Researcher: The target is a DUF305 domain-containing protein from Isoptericola: MTARSTAAALGAALTLTVSACAADDPAAVDDHNQVDVMFAQMMIPHHADAIAMSQALLDADGVDAEVRDLARSVADSQSQENTRMNDWLGARELERVDDTVPEITAQDLAAVPADELQEVFLRQMTVHHEHGVQMADRVVTDGSSTEMVELAAGMVAAQTAEIEQMDVLLAASGTGESS

The starting minibinder is: MEEEVILGGKKYKVLELDSTDEDLMIGLTVVLQDEDDEQLMFFAEYYKDGTINIYSSPGYSDDFLDDLEDFLDDYLS

Backbone model:
Amino acid sequence: MTARSTAAALGAALTLTVSACAADDPAAVDDHNQVDVMFAQMMIPHHADAIAMSQALLDADGVDAEVRDLARSVADSQSQENTRMNDWLGARELERVDDTVPEITAQDLAAVPADELQEVFLRQMTVHHEHGVQMADRVVTDGSSTEMVELAAGMVAAQTAEIEQMDVLLAASGTGESS
Amino acid sequence: MEEEVILGGKKYKVLELDSTDEDLMIGLTVVLQDEDDEQLMFFAEYYKDGTINIYSSPGYSDDFLDDLEDFLDDYLS
């Protein structure tokens, strides 16, 4: 009911700057901001890298069952998160991102010798998750979409727990990590 | 202190350039401001073998992204 078409826009228009406080504005709480959008569009390829790393491990022989189970869990959860982020983008007519094209380094896990693959996977996925947590924390702090903020908070919690799990698995693989 | 960079032939103010050094790569967060005061955000992973992955929203030109990669490479050297 604020769409008044009076010429009184003279003085009252200046008081509308209150709506610039997007985090506290009730109308902006149900909306999204640029941080939400950039996060979804950037995290999808970031997840695609993790999924590709996990698939390389899952295709290999001789990997410990616990590491294989972790890789499967990461691939499954991050694929579901990518679907959710792309659906969120699509519902808002925002540009979706192809989730099948990772931009991973020359250290592609498919090229790693089988007897080194498990340790390389755990080390690279740990670092990748640490970066993913930093990305998601930005949305928890600066995002305004309830759905994206809740998704990002879930990523922080889940990926932090997976980092701890990978640290344990690295120590068990004989890397000598002290507890 | 204002730092500026030329990317794709346009000038940007660097508002944030944070790095986190990890065992296998350096994680970067970059926030730029264009001439219209709009903020652009990027994440990057700079791997120790010299490879860099830049994560951005769609729509940036190859020239822009190449210049951004060069800028980040200079920052890290």

Modeller: All structures and binding outcomes here are computed, and none is confirmed by measurement.

Researcher: Is E16R with E22D likely to hurt the interaction?

Modeller: Yes, it is predicted to, so the starting design remains our template. Binder Glu16, on strand 2, forms a salt bridge with target Arg138, while loop residue Glu22 rests against target Val127. Arginine could repel Arg138, but the new design cannot be placed reliably, so that is an inference.

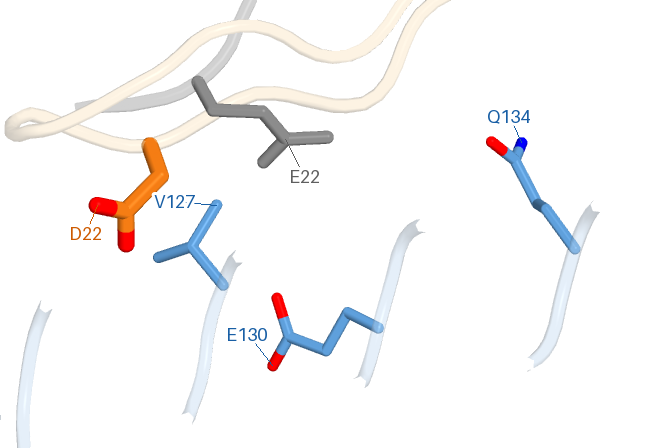
E22D near target Val127, Glu130 and Gln134, with the old side chain gray, the new orange and target residues blue. Each close-up shows one of several predicted models, with close polar atoms joined by dashes; the text goes by what most predictions agree on, which may be fewer bonds.

Researcher: Does S57R with P58A weaken binding?

Modeller: Yes, predicted binding drops sharply. In the template's loop, Ser57 hydrogen-bonds to target Gln41, and Pro58 lies against Gln41 and Glu95. No dependable arrangement emerges afterwards; arginine's bulk or losing proline's rigidity may be responsible.

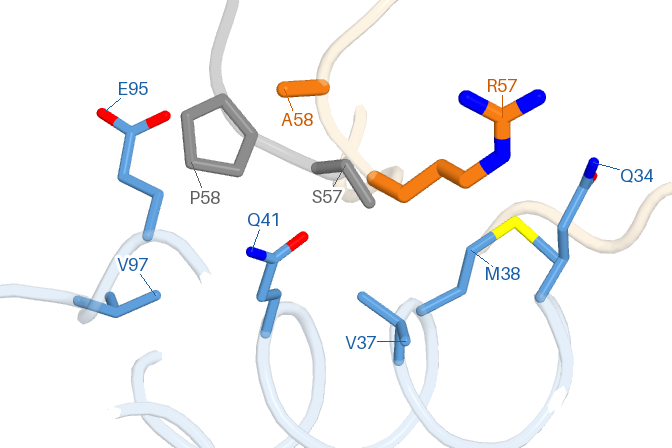
S57R and P58A with target Met38, Gln41 and Glu95.

Researcher: Suppose F43Y and N53T are introduced. What happens?

Modeller: Binding is expected to improve, and both join the template. On strand 4, Tyr43 keeps phenylalanine's contacts with target Met42 and Met135 and adds His131. On strand 5, Asn53 lies against target Glu103 and Ile104, whereas threonine only grazes Asp49 and Ile104. Binder Glu45 also gains a hydrogen bond to target His128 and escapes Asp49's like charge. Either change could account for the gain.

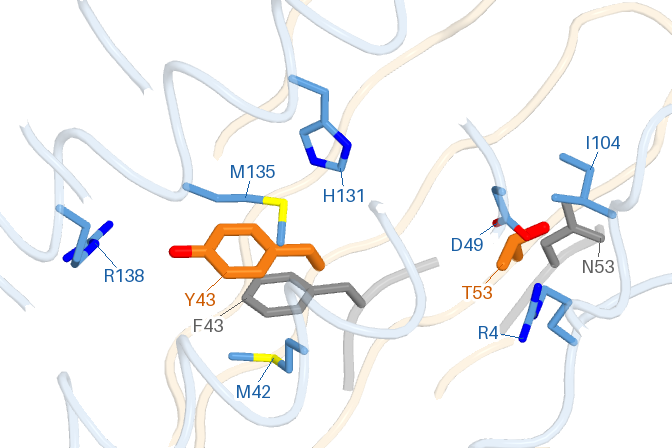
F43Y and N53T with target Met42, Asp49, Ile104, His131 and Met135.

Researcher: What is the effect of L28F?

Modeller: Neutral, by prediction, so the template keeps Leu28. This strand 3 position goes from brushing target His131 to hydrogen-bonding with it through the backbone, which needs no aromatic ring. Binder Tyr47 trades target Ile104 for Ala106.

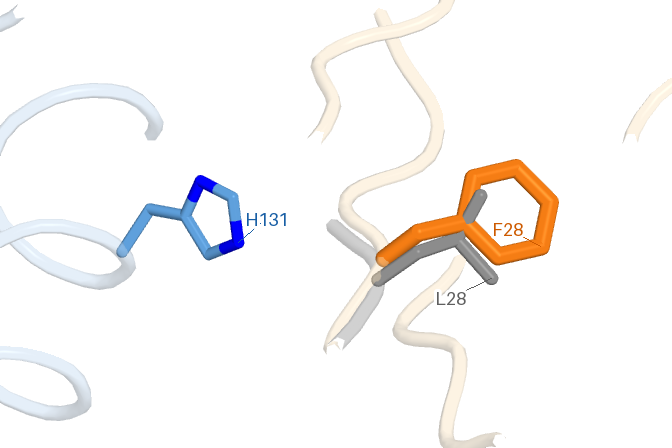
L28F with target His131.

Researcher: Determine whether binding rises after E16D and G59A.

Modeller: No, computed binding falls steeply. The salt bridge to target Arg138 disappears, plausibly because aspartate is too short. Binder loop position 59 has no lasting target contact either way, though alanine could restrict the backbone. Binder Gln39 also loses its backbone hydrogen bond to target Gln34, and new contacts with Gln134 and Met38 apparently fail to compensate.

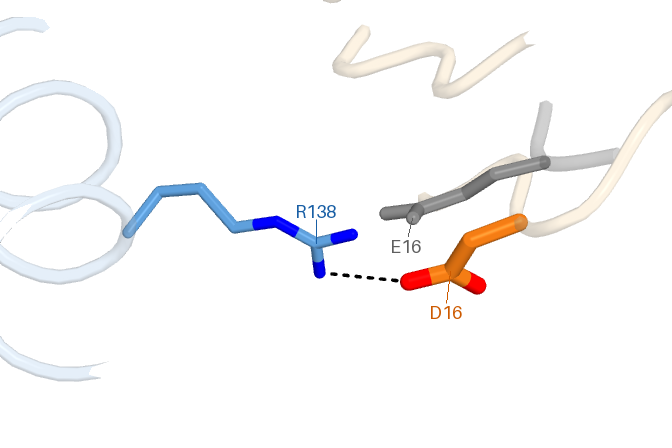
E16D with target Arg138.

Researcher: Does V31T with T53Y improve complementarity?

Modeller: No, modelled binding worsens greatly. Binder position 31, on strand 3, skims target Arg138 before and after. Tyr53 settles against target Ile104, but binder Tyr47 loses that contact and Glu45 loses target His128. The larger ring may displace its neighbours, or threonine may suit strand 3 less well.

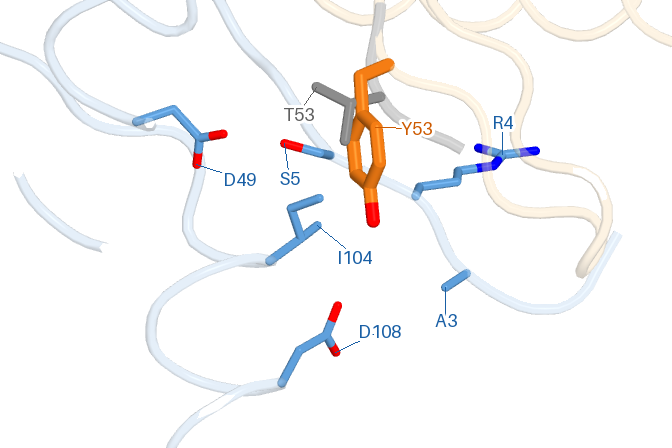
T53Y with target Asp49, Ile104 and Asp108.

Researcher: Are Q39H and E45K likely to hurt?

Modeller: Yes, badly, according to the prediction. Both sit on strand 4. Binder Glu45 hydrogen-bonds to target His46, His128 and His131; lysine exchanges these for a salt bridge with Asp49. His39 loses the backbone bond to target Gln34 and just brushes Met38. The histidine cluster probably prefers a carboxylate, though neither change is isolated.

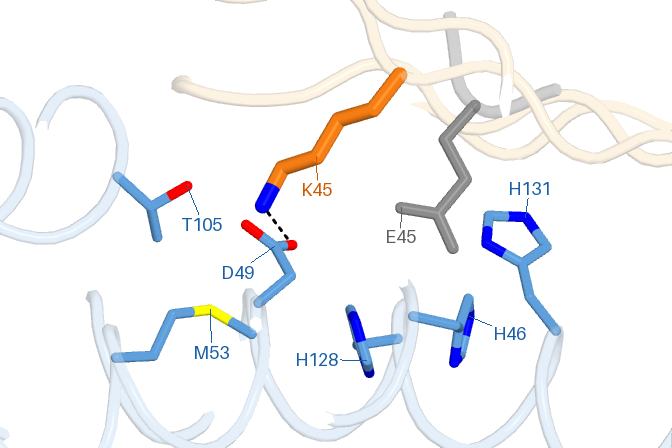
E45K with target His46, Asp49, His128 and His131.

Researcher: Does Y43W with S56N weaken binding?

Modeller: Yes, a large loss is predicted. Binder Tyr43 nestles among target Met42, His131 and Met135, while loop residue Ser56 lightly meets target Gln41 and Met42. Either larger replacement might crowd the interface, but there is no trustworthy pose to show it.

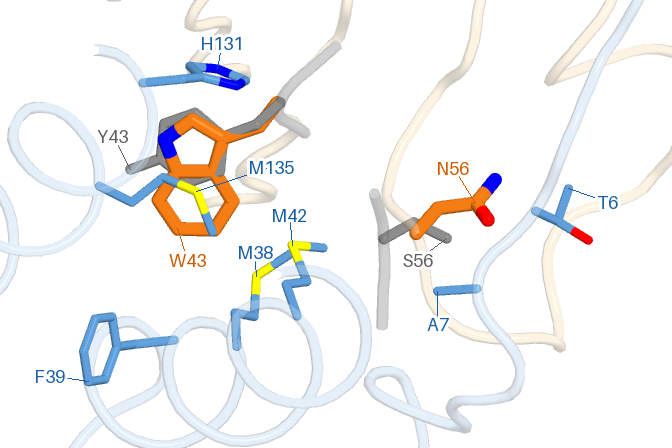
Y43W and S56N with target Met38, Met42, His131 and Met135.

Researcher: Suppose the binder carries E16Y and L24D. What follows?

Modeller: Binding is expected to weaken, and the binder sits differently. Its position 16 leaves target Arg138 for Glu103 and Ile104. Its loop position 24 leaves target Arg123 and Gln124 for a backbone hydrogen bond to Gln34. Removing a salt bridge and a hydrophobic side chain together may unseat the original arrangement.

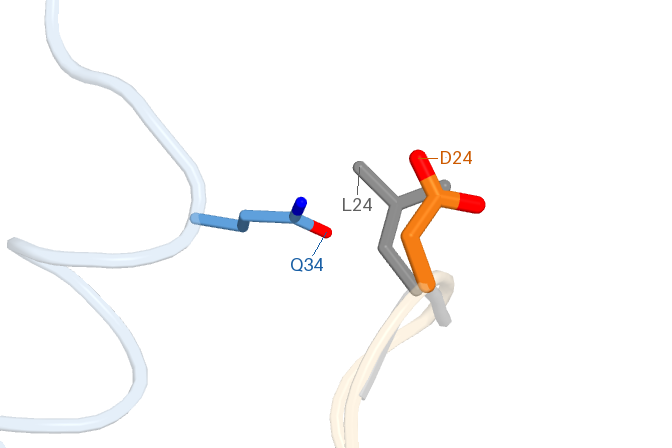
L24D with target Gln34, the old binder overlaid on the new pose.

Researcher: What does D23H do?

Modeller: Negative, as modelled. Asp23, in the binder's loop, forms a salt bridge with target Arg123, whereas histidine merely grazes Val127. Losing the charge pair is the likely cost.

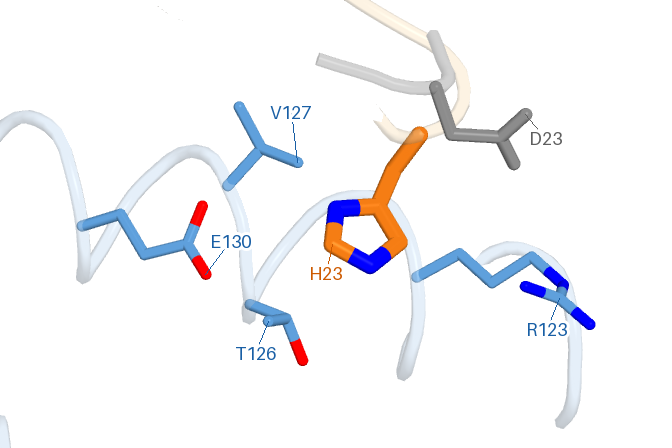
D23H with target Arg123 and Val127.

Researcher: Does binding rise after T29L and E45D?

Modeller: No, it is predicted to fall a long way. Binder Asp45 keeps target His131 but loses His46 and His128, suggesting that reach matters as well as charge. On strand 3, Thr29 faintly contacts target Gln134 and Arg138, and leucine only Arg138; that change may also contribute.

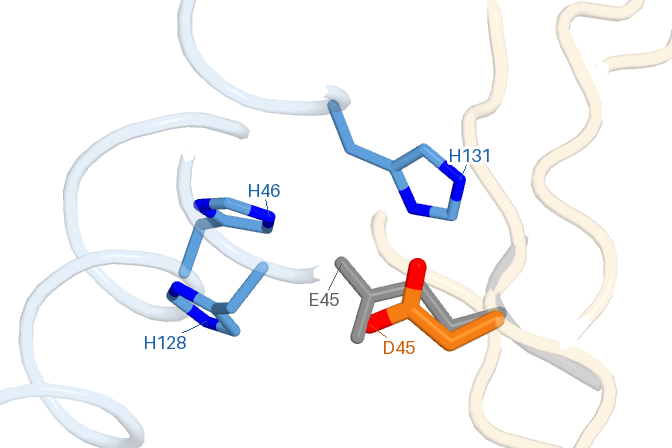
E45D with target His46, His128 and His131.

Researcher: Does G27I improve complementarity?

Modeller: Yes, predicted binding improves greatly, and Ile27 enters the template. Glycine on strand 3 hardly reaches target His131, while isoleucine presses against it, probably filling a gap. Binder Tyr43 gains a hydrogen bond to target Arg138 and Tyr47 meets target Gln124, although Gln39 loses its bond to target Gln34.

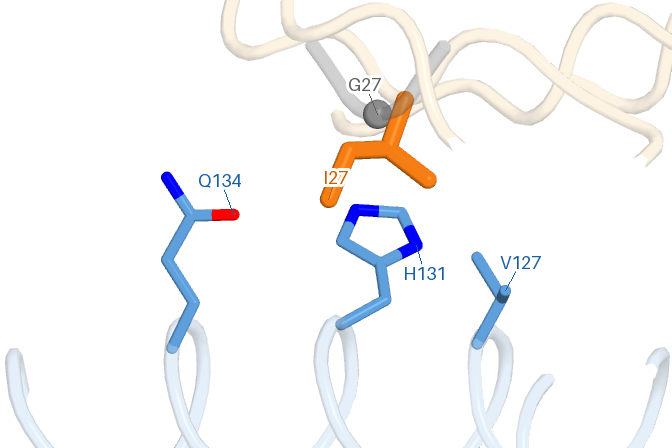
G27I with target Val127, His131 and Gln134.

Researcher: Is I27M likely to hurt the interaction?

Modeller: Yes, the modelled interaction suffers, so isoleucine stays. Methionine still meets target His131, but binder Tyr43, Glu45 and Tyr47 lose target His131, His128 and Gln124 respectively, while binder Tyr55 gains Met42. A compact, branched side chain seems to fit better than a long, flexible one.

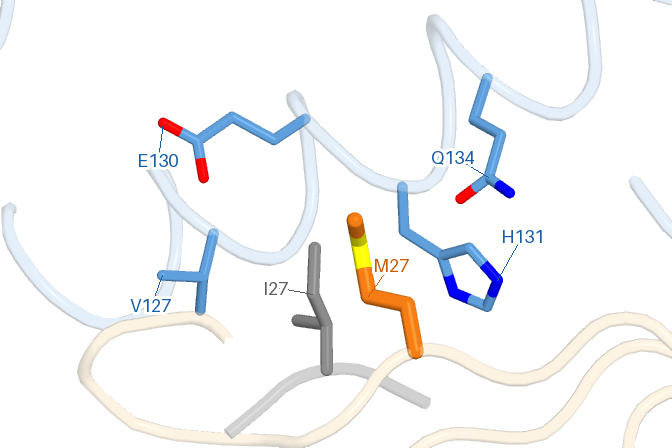
I27M with target Val127, Glu130, His131 and Gln134.

Researcher: Does E22K with L24V weaken binding?

Modeller: No, computed binding strengthens, and the template takes both. Binder position 22 keeps target Val127, and lysine turns a like-charge encounter with Glu130 into a salt bridge. Val24 keeps target Arg123 and swaps Gln124 for Val127. Binder Leu28 gains a backbone bond to target His131, and Tyr47 shifts to target Gln107, though Asp23 loses its salt bridge. Charge matching plausibly helps, but valine may share the credit.

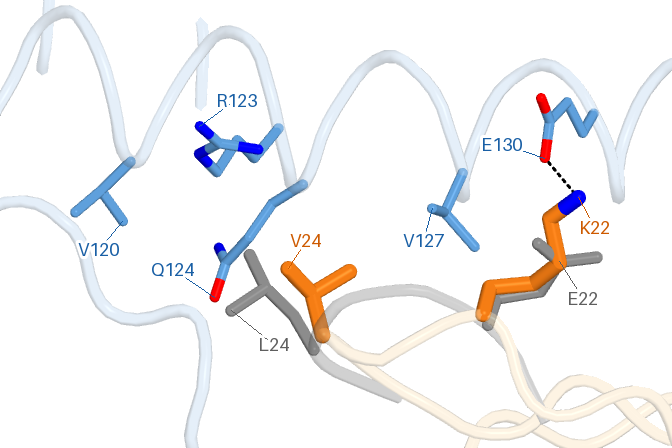
E22K and L24V with target Arg123, Gln124, Val127 and Glu130.

Researcher: Suppose K22D and V24L go in. What happens?

Modeller: Binding is expected to weaken severely, so neither is kept. Binder Asp22 puts negative charge beside target Glu130, replacing the salt bridge, while Leu24 regains target Gln124. The bonds from binder Leu28 to target His131 and binder Glu45 to target His128 also vanish. Repulsion is a reasonable explanation, though again the changes come together.

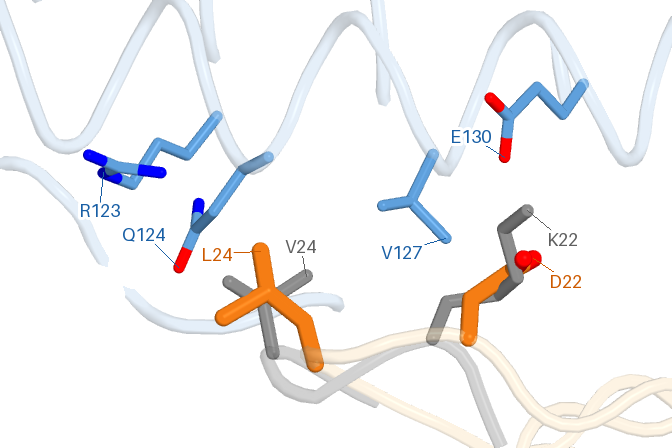
K22D and V24L with target Arg123, Gln124, Val127 and Glu130.

Researcher: Briefly, what is the effect of E16K with L28R?

Modeller: Strongly negative, in the prediction. Binder Lys16 loses the salt bridge to target Arg138 and finds no stable partner, consistent with that site preferring an acid. Arg28 retains the backbone bond to target His131, so the contacts reveal no cost there, though one is possible.

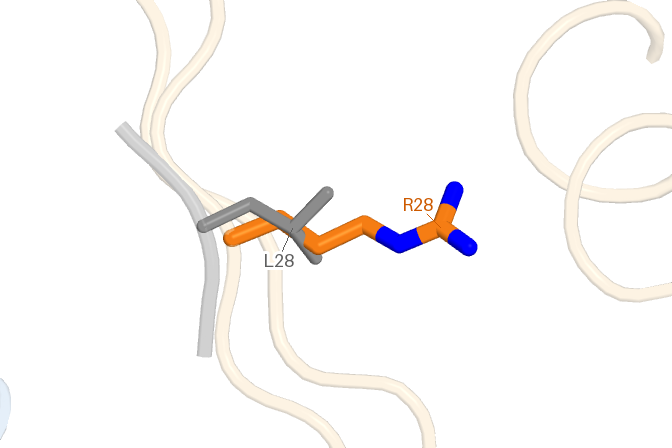
L28R, with no target residue near enough to draw.

Researcher: Which design comes out best overall?

Modeller: The one carrying E22K, L24V, G27I, F43Y and N53T, predicted to bind far better than the start: MEEEVILGGKKYKVLELDSTDKDVMIILTVVLQDEDDEQLMFYAEYYKDGTITIYSSPGYSDDFLDDLEDFLDDYLS

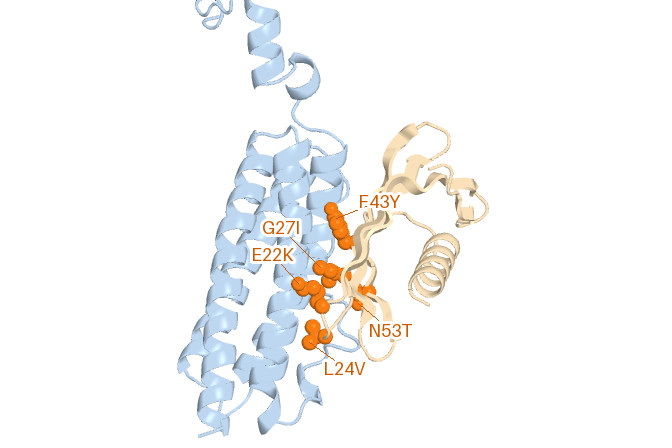
The final complex, with the target pale blue, the binder pale orange and side chains differing from the start as orange spheres.

Researcher: What does this target want from a binder?

Modeller: The predictions favor glutamate at binder position 45, reaching target His46, His128 and His131, and at 16, pairing with target Arg138. They favor branched, hydrophobic Ile27 against target His131, and Tyr43 among target Met42, His131 and Met135, accompanied by small Thr53. In the binder's loop, they favor positive Lys22 opposite target Glu130, with Val24 against target Arg123 and Val127.

Binder Met41 and Tyr55, never varied, also carry the modelled interface, covering target Met38 and Met42 and hydrogen-bonding to Asp49 respectively, while binder Ser57 and Pro58 hold target Gln41.

The predictions disfavor glycine or methionine at binder position 27 and histidine at 23. With less certainty, since these changes come in pairs, they argue against shortening or reversing the acids at 16 and 45, an acid at 22 or 24, and extra bulk at 43, 53 or 57.